Designing a minibinder against an ArsR-type helix-turn-helix domain

The site on this HTH arsR-type domain-containing protein from Pseudomonadota mixes leucine, methionine and phenylalanine side chains with polar and charged ones. A binder has to cover the oily parts closely without cutting the polar groups off from water or a partner. All structures and outcomes here came from a prediction model, and real binding may differ.

Target sequence: MIENMNTKTASILFDSLASPVRLRIFQTLMETGVEGMIAGDLAKVLNIAPNNLSFHLKNLSKSGLVSCEINGRFVRYYANLDLMTALISFLTKNCCSKSDSHHRCEEFCK

Starting binder, 63 residues in three helices: MSEKRKKFIKLLKKALEFYADYIRRRKAENGKISSAEILEEILSDPEAQRAFQKMYDEMRKLL

The starting design was the initial lead, and each trial made replacements in the current lead and was compared with it.

Trial 1. I9->F, I23->V and Q53->V left predicted binding about the same. The binder shifted on the target, and its position 9 exchanged the target's E31 and L81 for F26 and Q27 while staying against M30. The shorter valine at 23 no longer reached the target's F14 and A18, and the valine at 53 kept T92 but lost C109. Gains and losses may have cancelled, and the lead stayed as it was.

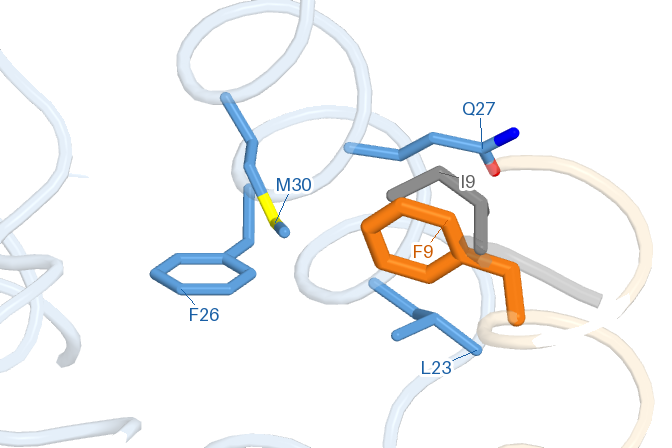
I9->F near the target's F26, Q27 and M30, with the old binder laid onto the new pose, the old side chain gray, the new one orange and target residues blue. In every panel, a dashed line is a polar contact in that particular model; the discussion ignores those that don't recur across predictions.

Trial 2. With L16->E, L39->N and D57->E, the design came out far behind in the prediction, and the model could not place it reliably. The binder's L16 had rested against the target's L23, F26, M30 and M84, and its L39 against T7, A10, F14 and L91. Burying a carboxylate or an amide on such oily surfaces was probably costly. Position 57 had made no lasting contact.

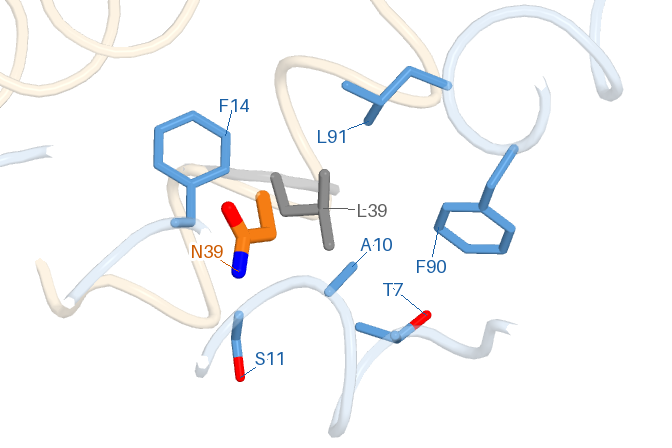
L39->N near the target's T7, A10, F14 and L91, with the variant laid onto the earlier pose.

Trial 3. L12->M, Y19->R and L39->Y made predicted binding much weaker, again with no dependable placement. The binder's Y19 had lain on the target's F14 and L91, which offer an arginine no opposite charge. Tyrosine may also have been too bulky at 39. Methionine at 12, facing the target's M30 and M84, was chemically milder, but its effect could not be separated.

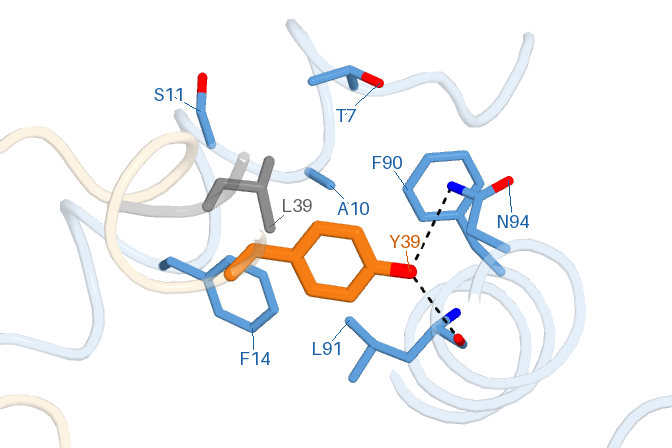
L39->Y among the target's T7, A10, F14, F90 and L91.

Trial 4. L39->V, R50->A and Y56->R made little difference to the prediction and were not kept. Valine at 39 held the target's T7 and A10 and added S11, but let go of F14 and L91. Arginine at 56 left the target's I88 and S89 and only grazed T92, K93 and N94, while alanine at 50 gave up a faint contact with F108. A small nonpolar side chain thus appeared tolerable at 39.

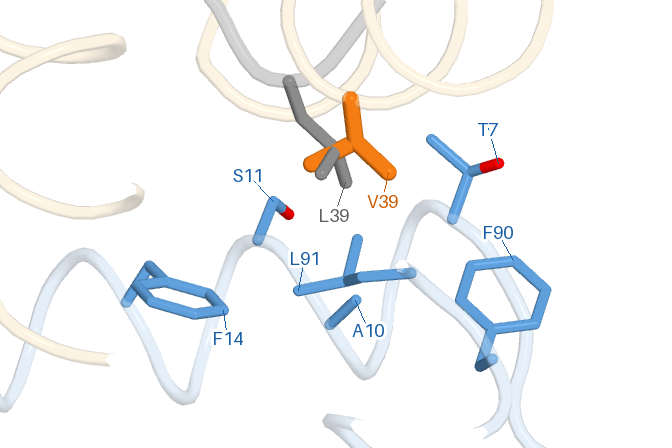
L39->V near the target's T7, A10, S11 and F14.

Trial 5. L16->K, E17->K and Q49->I were expected to hurt greatly, and the model found no convincing arrangement. Both a negative and a positive charge at binder position 16 had now accompanied a large setback, consistent with the nonpolar target surface around F26 and M84. The binder's E17 had only brushed the target's Q27, but its Q49 had made a hydrogen bond to the backbone of L91 that an isoleucine side chain cannot form.

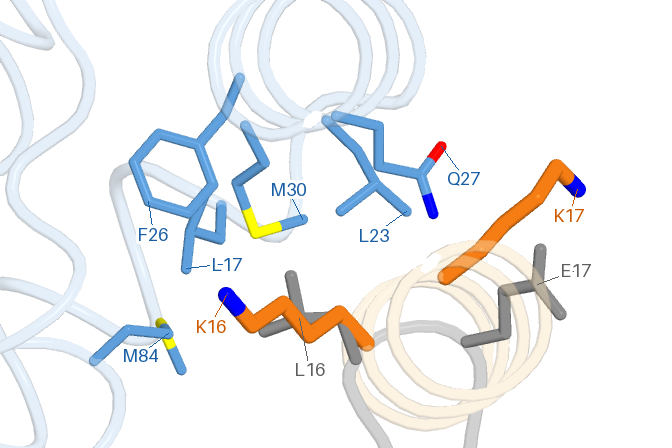
L16->K and E17->K near the target's L23, F26, Q27 and M84, with the variant laid onto the earlier pose.

Trial 6. The design with K6->R, L16->A and R24->M came out far ahead in the prediction and became the current lead. Alanine at 16 kept only the target's M84, yet its neighbours gained: the binder's K13 formed a backbone hydrogen bond with Q27, its E17 met L23, and its A20 met L17. The smaller side chain may have let the first helix settle closer. Methionine at 24 also lay across the target's A18, S19 and P20, where arginine had made no lasting contact, so either change could have contributed. Position 6 stayed clear of the target.

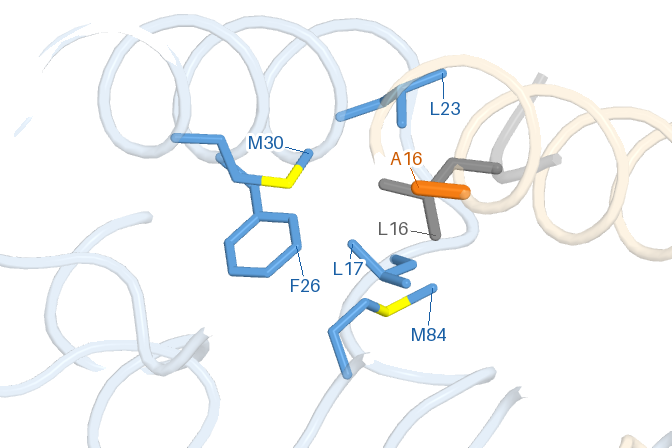
L16->A beside the target's L23, F26, M30 and M84.

Trial 7. Predicted binding was much weaker with A15->P, I42->L and D45->E. Proline at 15 still touched the target's I88, but it lacks a backbone NH and probably distorted the first helix. In keeping with that, the backbone bond to the target's Q27 disappeared, and the binder's Y19 and M59 both left I88. Position 42 lost a faint contact with the target's F14, and 45 remained out of contact.

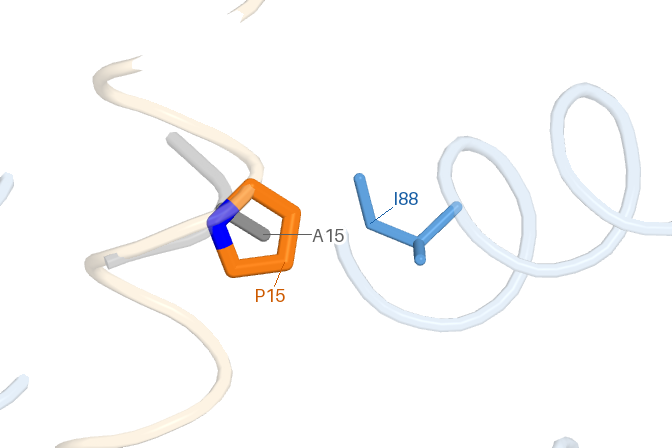
A15->P next to the target's I88.

Trial 8. K13->M, A20->G and L39->V produced a near tie in the prediction, so the lead was retained. Methionine at 13 lost the salt bridge to the target's E31 but kept the backbone bond and the contacts with Q27, M30 and E31. Valine at 39 traded the target's L91 for S11, and the binder's I38 and I42 closed onto F14. Glycine at 20 lost alanine's hold on the target's L17 and L23, which may have offset any gain.

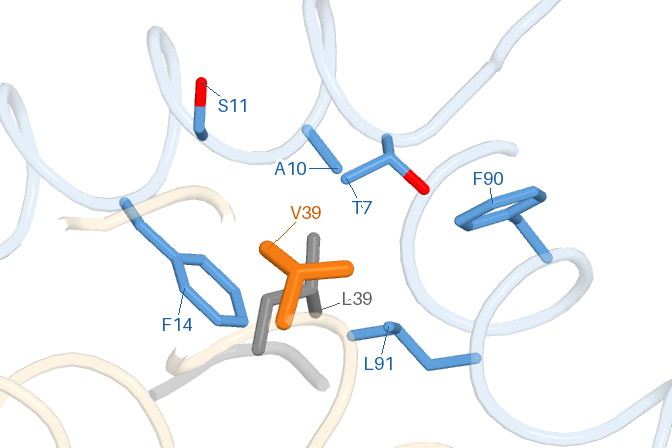
L39->V with the target's A10, S11, F14 and L91.

Trial 9. R5->L, K13->L and E17->I came out behind in the prediction. Leucine at 13 stayed against the target's Q27 and M30, but lost all contact with E31 and the backbone bond to Q27. The missing salt bridge was an unlikely explanation by itself, since methionine had also lacked it. Isoleucine at 17 only skimmed the target's L23, and leucine at 5 gave up light contacts around V34. Adding nonpolar groups had not produced a closer fit.

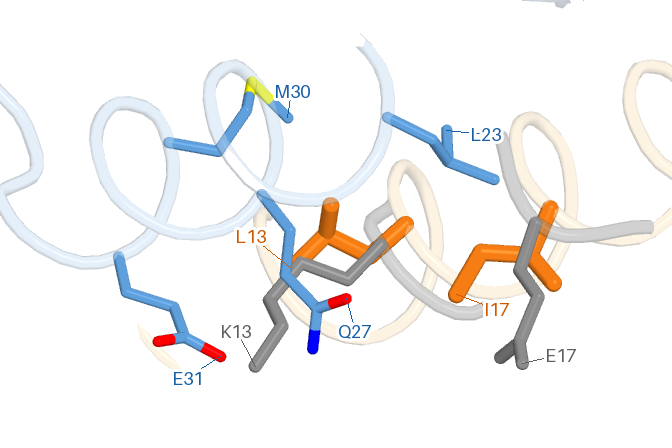
K13->L and E17->I facing the target's L23, Q27, M30 and E31.

Trial 10. D21->E, I42->V and L43->A had no clear predicted effect and were set aside. The binder's D21 and I42 had been in marginal contact with the target's L23 and F14, respectively, and its L43 had rested on L91. None of the new side chains held onto the target, suggesting that these contacts contributed little in this lead.

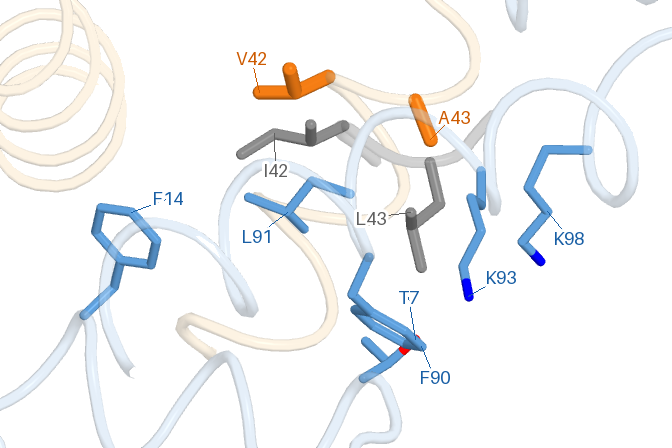
L43->A and I42->V near the target's F14, F90 and L91.

Trial 11. F8->L, L12->I and L39->K left the design far behind in the prediction, without a trustworthy position on the target. Lysine at 39 would have brought a charge against the target's F14 and L91, a plausible cause. However, the binder's F8 had touched T85 and its L12 had fitted among M30, L81 and M84, so their altered shapes could also have mattered.

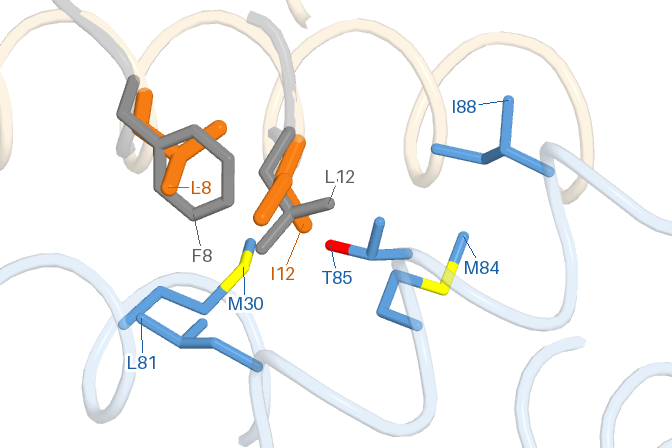
L12->I and F8->L near the target's M30, L81, M84 and T85.

Trial 12. K13->M, L39->V and Y56->H were expected to help, and all three passed into the current lead. Positions 13 and 39 made the same contacts as in trial 8, and the binder's I38 again reached the target's F14. Histidine at 56 kept the target's T92 while releasing I88 and S89. Elsewhere, the binder's I9 gained L81 and its Y19 gained L87. This design differed from that of trial 8 only in having A20 and H56, so the advantage presumably lay with one or both.

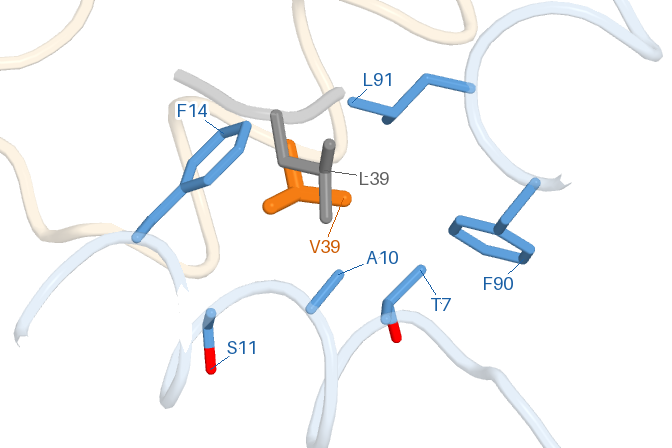
L39->V against the target's T7, A10, S11 and F14.

Trial 13. Q49->M, F52->L and Q53->H gave much weaker predicted binding. Methionine at 49 and histidine at 53 both pressed against the target's C95, and the histidine also reached T92 and C109. Position 52 exchanged a light touch on the target's L91 for one on T92. Meanwhile the binder's L12, A16 and Y19 lost the target's L81, F26 and M84, respectively. The third helix may have gained peripheral contacts at the expense of the first helix's fit.

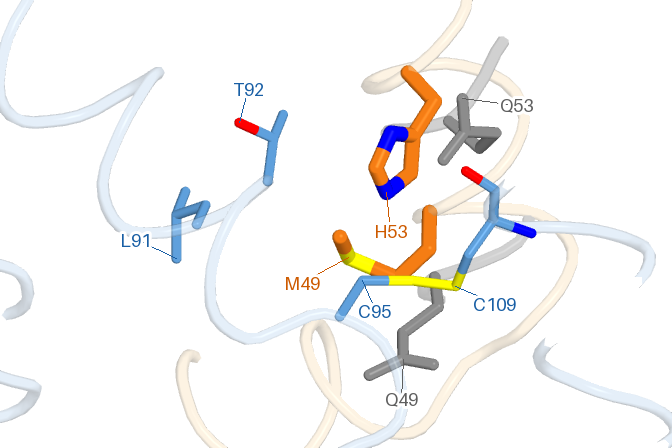
Q53->H and Q49->M near the target's T92, C95 and C109, with the old binder laid onto the new pose.

Trial 14. Y19->I, I38->V and S44->Q made predicted binding much stronger and were carried forward. Isoleucine at 19 kept the target's F14, L87 and L91, released M84 and I88, and added L17, perhaps fitting this oily patch better than a broad ring with a hydroxyl. Valine at 38 stayed on the target's F14. Glutamine at 44 reached K93 with a hydrogen bond that serine had not made, and the binder's Q49 bonded to that residue's backbone. A salt bridge from the binder's K27 to the target's D15 was lost. No single replacement could be credited.

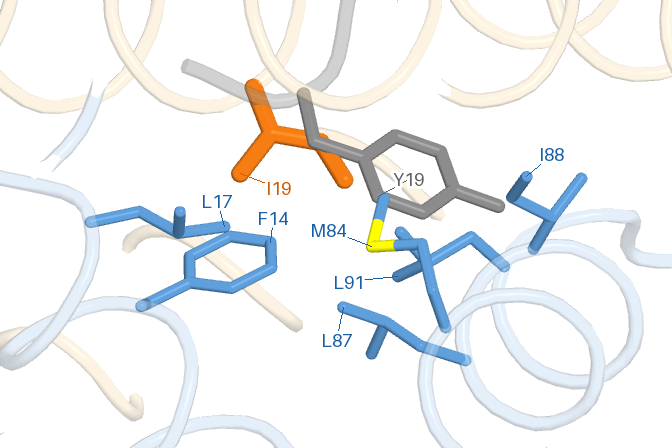
Y19->I among the target's F14, L17, L87 and L91.

Trial 15. The prediction hardly moved with M13->I, I42->V and L63->M, and the lead stood. Isoleucine at 13 reproduced methionine's contacts with the target's Q27, M30 and E31, including the backbone bond. Valine at 42 kept the target's F14 but lost L91, and position 63 remained away from the interface.

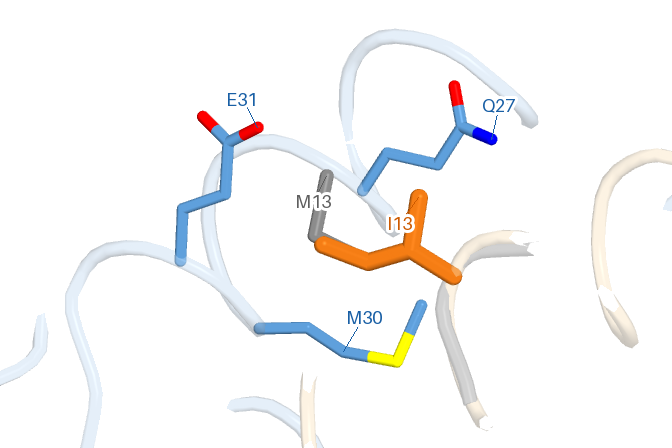
M13->I beside the target's Q27, M30 and E31.

Trial 16. A15->G, S35->T and Q49->N came out about level in the prediction and were not adopted. Glycine at 15 loosened the contact with the target's I88. Threonine at 35 preserved the hydrogen bond to the target's D15 and added contact with F14. The shorter asparagine at 49 lost the bonds to the target's L91 and K93 backbone and lay against N94 instead, so those bonds appeared dispensable here.

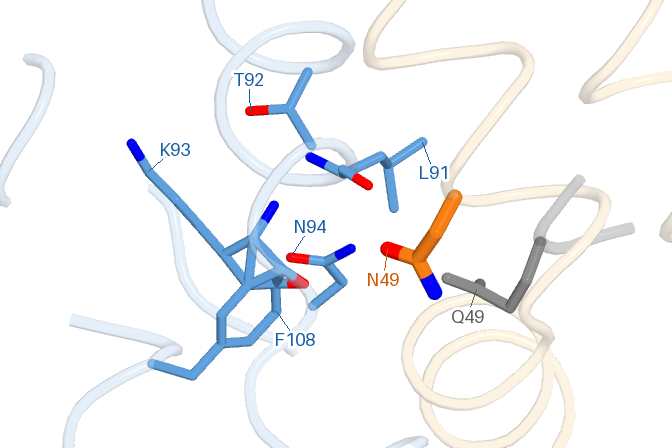
Q49->N near the target's L91, K93 and N94.

The best design overall came from trial 14 and was far ahead of the start in the prediction, with a confidently modelled interface. It carried K6->R, K13->M, L16->A, Y19->I, R24->M, I38->V, L39->V, S44->Q and Y56->H.

Final sequence: MSEKRRKFIKLLMKAAEFIADYIMRRKAENGKISSAEVVEEILQDPEAQRAFQKMHDEMRKLL

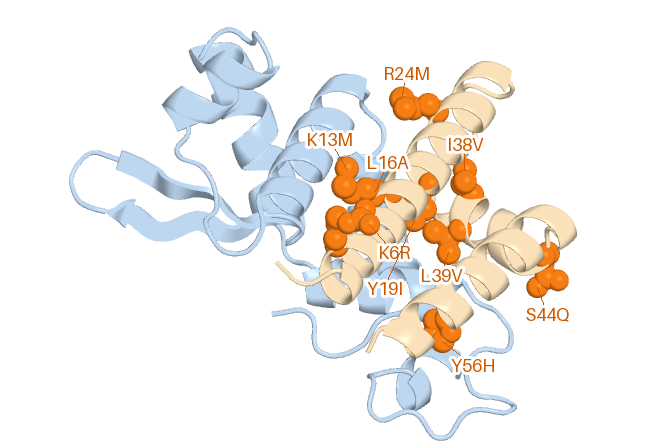
The final complex, with the target pale blue, the binder pale orange and side chains that differ from the start as orange spheres.

The predictions favor a closely seated first helix with a nonpolar face, although grouped replacements leave each position's share uncertain. That face has leucine at 12 against the target's L81 and M84, small alanines at 16 and 20 against F26, M84, L17 and L23, isoleucine at 19 against F14, L17, L87 and L91, and methionine at 24 over A18 to P20. Methionine or isoleucine suits position 13, with its backbone bond to the target's Q27 intact.

On the second helix, the predictions favor compact nonpolar side chains at 38, 39 and 42 around the target's F14. Polar groups fit at the rim, where the binder's S35, E40, Q44 and H56 form modelled hydrogen bonds with the target's D15, T7, K93 and S89, respectively. The predictions argue against charges at 16, 19 or 39, polar or bulky residues at 39, proline within the first helix, and extra contacts near the target's C95 that come at the cost of the first helix's fit.